# Designing a minibinder against UPF0102 protein RSal33209_1090

The target is UPF0102 protein RSal33209_1090.

Target sequence: MRTKIELGKLGENLAADFLERRGFRIVDTNWRCPSGEIDLVAFDGEFLVIAEVKARRSLRYGHPFEAITDAKLRRLRTLAVLWARHHGFFSSPIRIDAVAVLIPQGEEPRLEHLRGLG

Starting binder sequence: MRLTLKEFHALYRKARALARRLGAEDYIATEESPSPDPGYRTFVVEARVRGRRVVERVSVPRQ

Here is the predicted structure of the unmutated complex.
């Protein structure tokens, strides 16, 4: 039995699998602090990568990447710095990535991965 | 160098259009640095199409 809430979890699991197959090392998921939350934290070689994951059943309300704003990107970078400090990674270069997971009813999931957002 | 929001949206729209035309199962877009065209940022789109790897490029104007 799957609900709307479970779509987000499914999308994150699919994104994590996708990234791992491409050599990323997932080191944290669903990290929360008073300033916000991070969906996935991974290393891609030397880069500490924060991945924003958006899961949808369809593109009826536009593509999920259309909603990413300058304010959101700045918040994600702040969160990345906070995560890095909390876990002792003071010298790792930080990168923000986005992963869209489209999970249509009755079809295979499709993933879109954009490396290096602003 | 970070993408501007305008560059990001332009990149995403071109990459998605390409992926849809190819019937891609998934793709990853990575900037090619240095760009072959100085007025543009060029991205290598690596798509999986029926289990096969297809590589194409898209370019967006620098903003």
């Amino acid at each position: 039995m799957r609900t709307k809430i479970e779509l987000g979890k499914l999308g994150e699991n699919l994104a994590a699998d996708f990234l791992e197959r491409r050599g990323f090392r997932i080191v944290d998921t669903n990290w929360r602090c008073p300033s916000g939350e991070i969906d996935l934290v991974a290393f891609d070689g030397e880069f500490l990568v924060i991945a924003e994951v958006k899961a949808r059943r369809s593109l009826r309300y536009g593509h999920p990447f259309e909603a990413i704003t300058d304010a959101k990107l700045r918040r994600l970078r702040t969160l990345a710095v906070l995560w890095a400090r909390h876990h002792g990674f003071f010298s790792s270069p930080i990168r923000i990535d986005a992963v869209a997971v489209l999970i249509p009813q009755g079809e295979e999931p499709r993933l879109e991965h954009l490396r290096g957002l602003g | 160098m970070r993408l501007t929001l305008k560059e990001f949206h332009a990149l995403y729209r071109k990459a998605r259009a390409l992926a849809r035309r190819l019937g891609a199962e998934d793709y990853i877009a990575t900037e090619e640095s240095p760009s072959p065209d100085p007025g543009y940022r060029t991205f290598v789109v690596e798509a999986r199409v029926r289990g096969r790897r297809v590589v194409e490029r898209v370019s967006v104007p620098r903003q």

All structures and outcomes here are computed predictions, and none is an experimental measurement.

## Step 1: L5I

Is binding better after L5I, or not?

Prediction: Yes, far better. In the binder's first helix, Leu5 rests against target Thr69 and Asp70, and Ile5 keeps both partners. The contacts alone do not explain the gain, though isoleucine branches closer to the backbone and may fit this surface more snugly. The L5I variant becomes the working design.

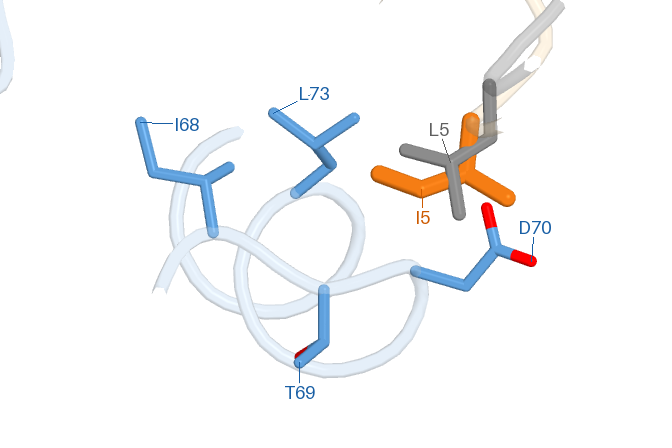
The L5I swap beside target Ile68, Thr69, Asp70 and Leu73, with the old side chain gray, the new one orange and target residues blue. These views use one predicted model apiece and draw its polar contacts as dashes; the discussion ignores those that don't recur across predictions.

## Step 2: A29Y

Is A29Y likely to harm binding?

Prediction: Yes, likely very harmful. Ala29, in the binder's first strand, forms backbone hydrogen bonds with target His113 and Arg115. With tyrosine there, the binder cannot be placed reliably on the target. Strand pairing requires a close approach, which the bulky ring probably obstructs. Ala29 stays.

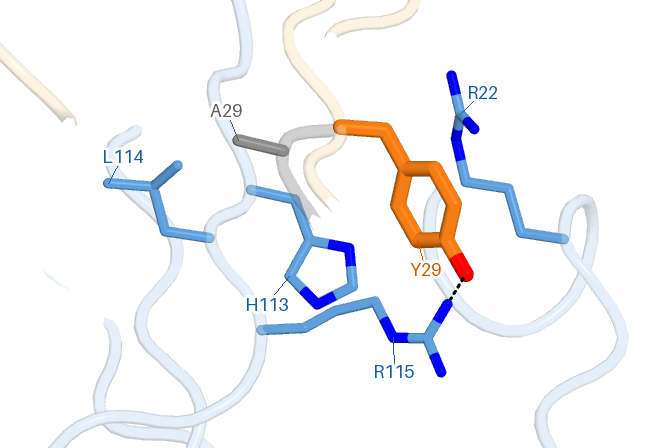
The A29Y swap with target Arg22, His113, Leu114 and Arg115.

## Step 3: E25S

Relative to the working design, is the E25S variant a tighter or a looser binder?

Prediction: Looser. Glu25, in the binder's first strand, only grazes target Pro109, Arg110 and Leu111, and the shorter, uncharged serine does the same. These contacts leave the decline unexplained. Glu25 is kept.

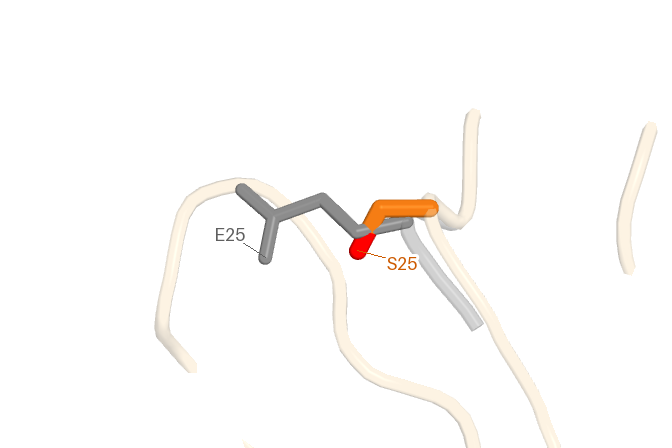
The E25S swap, with no target residue near enough to be drawn.

## Step 4: D26V

Does D26V compromise recognition of the target?

Prediction: Yes, severely. Asp26, in the binder's first strand, lies against target Phe18 and Leu111 and forms a salt bridge with target Arg22. The valine variant yields no dependable model of the complex. Valine might suit the two nonpolar neighbours, but it has no charge to pair with arginine, a likely reason for the drop. The swap is discarded.

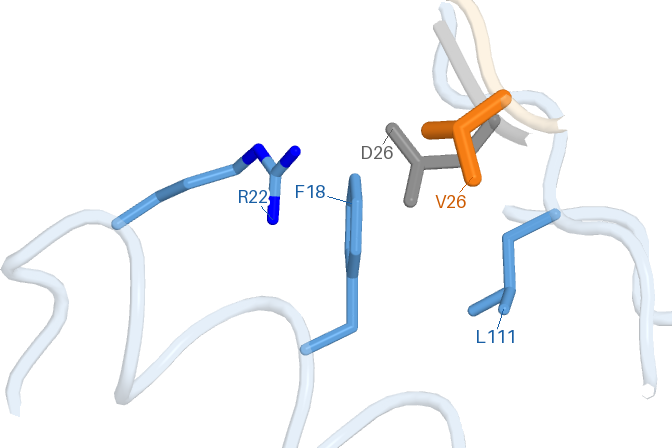
The D26V swap with target Phe18, Arg22 and Leu111.

## Step 5: Y12K

If we make Y12K, do we lose affinity?

Prediction: Yes, affinity falls sharply. In the working design, Tyr12 extends from the first helix to target His63, Phe65 and Glu66, and hydrogen-bonds to that glutamate. With lysine, the binder's placement becomes uncertain. A flexible, charged chain seems a poor substitute for a flat ring, even with an acidic partner nearby. Tyr12 stays.

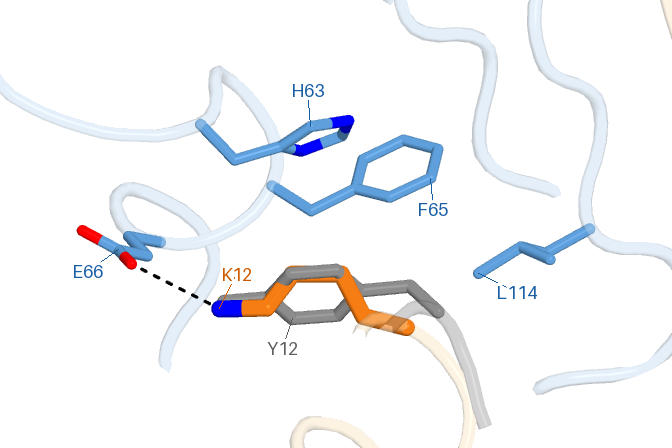
The Y12K swap with target His63, Phe65, Glu66 and Leu114.

## Step 6: I5N

What impact does I5N have on binding strength?

Prediction: Binding strength decreases greatly. Binder Ile5 sits against target Thr69 and Asp70, whereas Asn5 merely brushes target Ile68 and Asp70. Elsewhere, binder Arg2 loses its packing with target Arg77, and binder Tyr12 loses its hydrogen bond to target Glu66. A nonpolar side chain at position 5 apparently helps seat this end of the helix. Ile5 is retained.

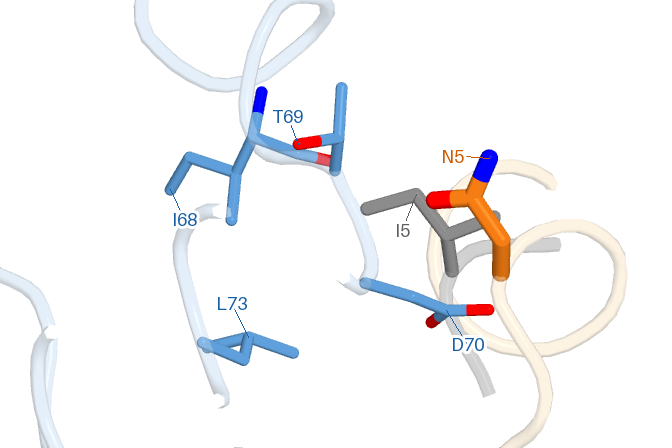
The I5N swap with target Ile68, Thr69, Asp70 and Leu73.

## Step 7: R48K

Is binding better after R48K, or not?

Prediction: No, it is worse. Arg48, in the binder's second strand, lies close to another positive charge, target Arg22. Lysine keeps the charge but makes no lasting contact with the target. Meanwhile, binder Arg16 gains a contact with target Leu59 and a salt bridge with target Glu112. These changes look helpful and so do not account for the result. Arg48 stays.

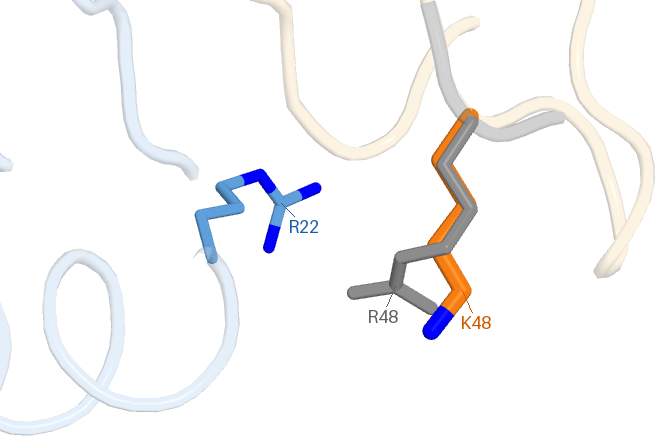
The R48K swap with target Arg22.

## Step 8: I28W

Is I28W likely to be harmful to binding?

Prediction: Yes, and by a wide margin. Ile28, in the binder's first strand, nestles among target Phe18, Arg22, His113 and Arg115. Tryptophan keeps the first three and loses Arg115. Binder Leu3 gains packing and a backbone hydrogen bond with target Gly116, and binder Thr30 gains a hydrogen bond to target Arg115, yet these do not compensate. The large indole ring probably fits the site poorly. The swap is dropped.

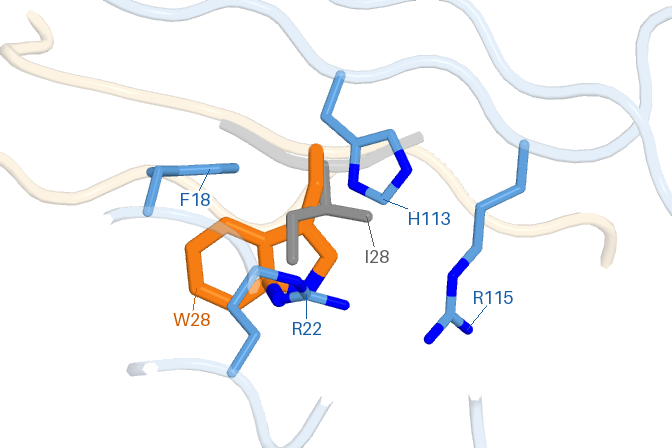
The I28W swap with target Phe18, Arg22, His113 and Arg115.

## Step 9: D26A

Does the D26A variant bind more tightly or more loosely than the working design?

Prediction: Much more loosely. Alanine loses the salt bridge from binder Asp26 to target Arg22 and hardly reaches target Phe18 and Leu111. A new backbone hydrogen bond between binder Glu25 and target Leu111 does not make up for this. Valine and alanine both fare badly, suggesting that the carboxylate matters. Asp26 stays.

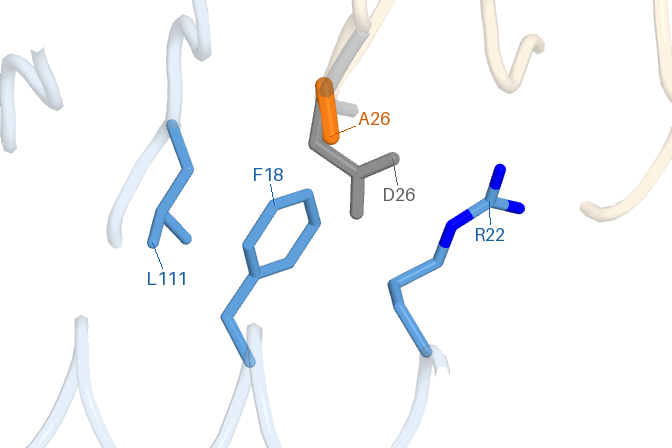
The D26A swap with target Phe18, Arg22 and Leu111.

## Step 10: F8H

Does F8H compromise recognition of the target?

Prediction: Yes, recognition is compromised. Phe8, in the binder's first helix, covers a hydrophobic patch of target Phe65, Ile68, Leu114 and Leu117. Histidine retains only Leu117. Its smaller, more polar ring is presumably a weaker match for this oily surface. Phe8 is kept.

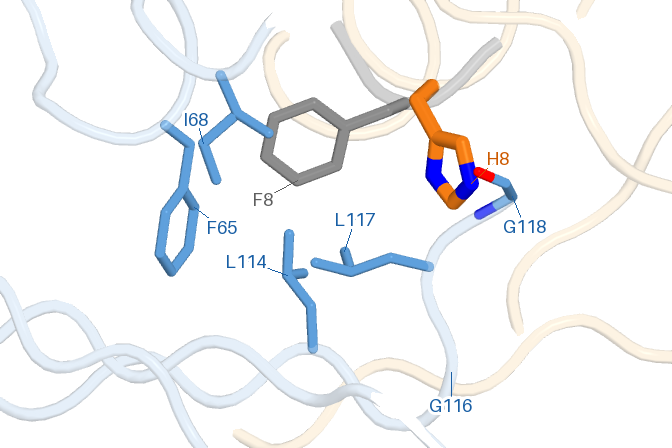
The F8H swap with target Phe65, Ile68, Leu114, Gly116, Leu117 and Gly118.

## Step 11: R48Y

If we make R48Y, do we lose affinity?

Prediction: No, affinity is about the same. Tyrosine removes the positive charge that binder Arg48 holds near target Arg22 and leans against that residue instead. Binder Asp26 also gains a hydrogen bond to the backbone of target Leu111. Since no benefit follows, the original charge repulsion probably costs little. The working design keeps Arg48.

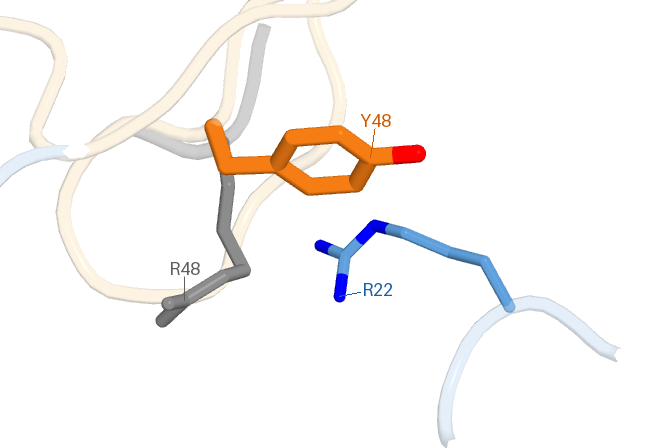
The R48Y swap with target Arg22.

## Step 12: I28Q

How does I28Q affect binding strength?

Prediction: Binding strength is essentially unaffected. Like binder Ile28, glutamine touches target Phe18, Arg22 and His113. It gives up target Arg115 and adds a hydrogen bond to His113, while binder Tyr12 loses its hydrogen bond to target Glu66. Tryptophan also loses Arg115 and does far worse, so size seems to matter more here than that contact or polarity. Ile28 stays.

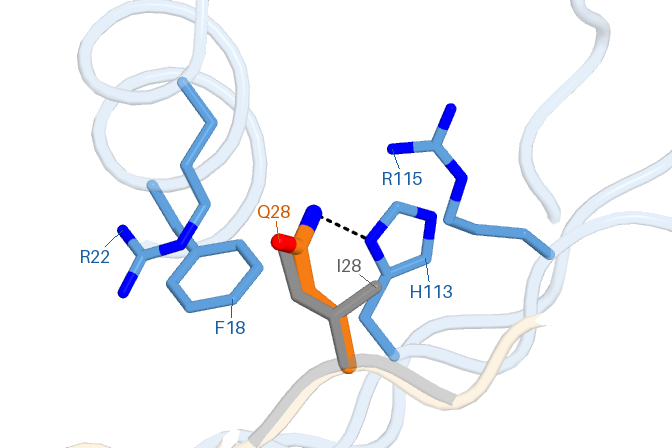
The I28Q swap with target Phe18, Arg22, His113 and Arg115.

## Step 13: Y12L

Is binding better after Y12L, or not?

Prediction: No, it is far worse. Binder Tyr12 lies against target His63, Phe65 and Glu66, but no trustworthy bound arrangement emerges with leucine. Leucine has neither a ring nor a polar group, and the result suggests that hydrophobicity alone is not enough beside this part of the target. The swap is set aside.

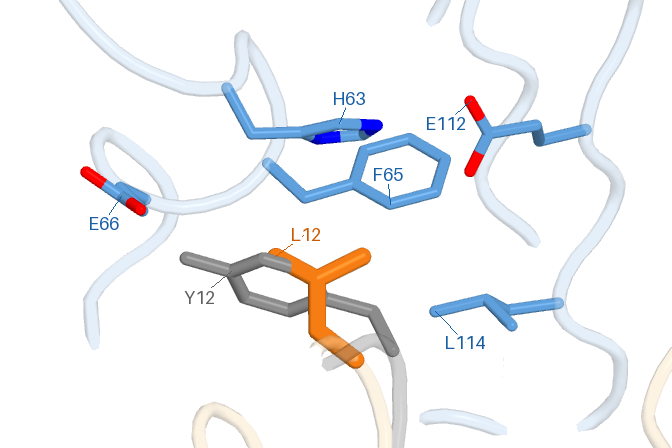
The Y12L swap with target His63, Phe65, Glu66, Glu112 and Leu114.

## Step 14: Y12H

Is Y12H likely to harm binding?

Prediction: No, it is likely beneficial. Binder His12 keeps tyrosine's contact with target Phe65 and adds Leu114, giving up His63 and Glu66. Binder Arg16 gains a salt bridge with target Glu66, while binder Phe8 loses touch with target Phe65. Unlike lysine and leucine, histidine preserves a flat aromatic ring, which may be what this position needs. Its smaller size could also let the helix settle differently. Y12H joins L5I in the working design.

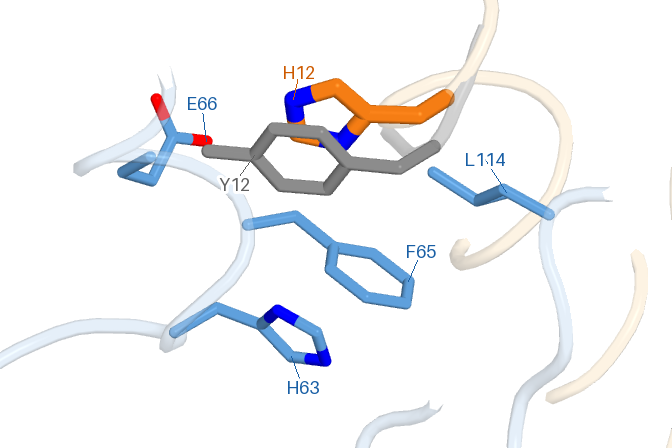
The Y12H swap with target His63, Phe65, Glu66 and Leu114.

## Step 15: E46L

Relative to the working design, is the E46L variant a tighter or a looser binder?

Prediction: Far looser. Glu46, in the binder's second strand, has no persistent contact with the target, yet the leucine variant cannot be positioned with confidence. Direct contacts offer no explanation, though the glutamate might support the binder's own fold or charge balance. Glu46 is retained.

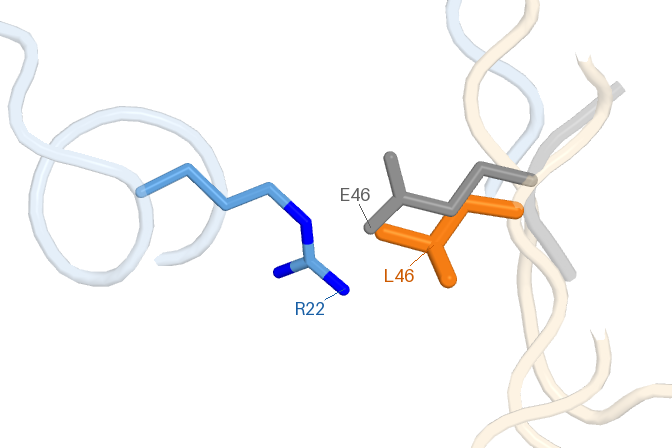
The E46L swap with target Arg22.

## Step 16: R16Y

Does R16Y compromise recognition of the target?

Prediction: No, recognition is about unchanged. Arg16, in the binder's first helix, touches target His63 and Glu112 and forms a salt bridge with target Glu66. Tyrosine keeps His63 and reaches target Leu59 but loses both glutamates.

Elsewhere, binder Leu3 gains a backbone hydrogen bond with target Leu117, binder Phe8 regains target Phe65, and binder Leu11 replaces binder His12 against target Leu114. Gains and losses appear to cancel, and the swap is not adopted.

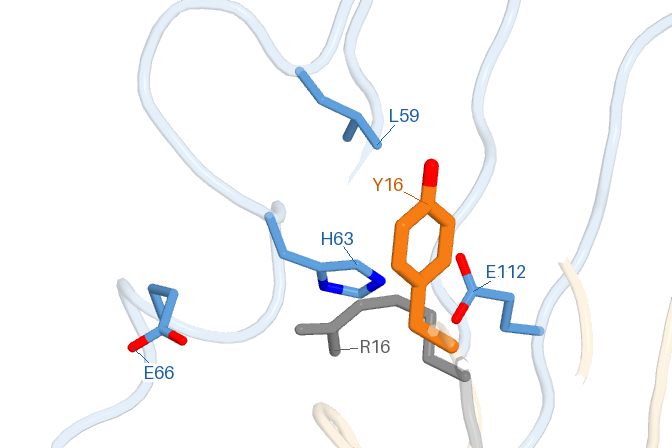
The R16Y swap with target Leu59, His63, Glu66 and Glu112.

## Step 17: R16H

If we make R16H, do we lose affinity?

Prediction: No, we gain it. Binder His16 gives up arginine's salt bridge with target Glu66, but stays against target His63 and Glu112 and adds a hydrogen bond to Glu112. The contacts of binder Leu3, Phe8, Leu11 and His12 shift as they do with R16Y. The bond to Glu112, which tyrosine lacks, is therefore a plausible source of the advantage. R16H enters the working design.

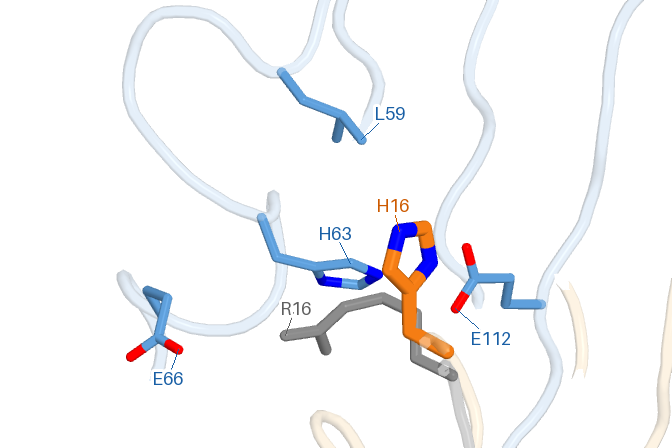
The R16H swap with target Leu59, His63, Glu66 and Glu112.

## The resulting design

The best design overall carries L5I, Y12H and R16H. It is predicted to bind far better than the starting design, and its interface is modelled with confidence.

Final binder sequence: MRLTIKEFHALHRKAHALARRLGAEDYIATEESPSPDPGYRTFVVEARVRGRRVVERVSVPRQ

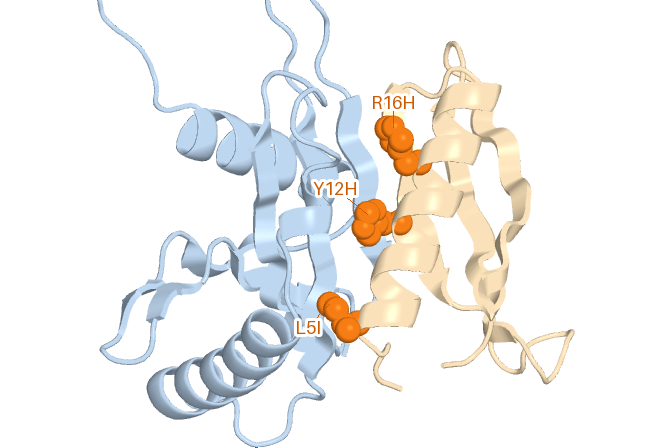
The whole final complex, with the target pale blue, the binder pale orange and the side chains that differ from the start as orange spheres.

## What this target wants from a binder

The predictions favor a binder strand paired with the target's strand, with binder Glu25, Tyr27 and Ala29 making backbone hydrogen bonds along target Leu111, His113 and Arg115. On that binder strand, they favor aspartate at position 26 to meet target Arg22, a medium-sized residue such as isoleucine or glutamine at 28, and a small one at 29.

On the binder's helix, they favor isoleucine at 5 against target Thr69 and Asp70, and phenylalanine at 8 on the hydrophobic patch. Position 12 appears to need an aromatic ring beside target Phe65, with histidine the best of those tried. Histidine also leads at 16, where it hydrogen-bonds to target Glu112.

The predictions argue against polar replacements at binder positions 5 and 8, side chains without a ring at 12, loss of the acid at 26, and large rings at 28 or 29. They also advise care at the margins of the interface: E25S, E46L and R48K all lower expected binding, although the residues they replace have little direct contact with the target.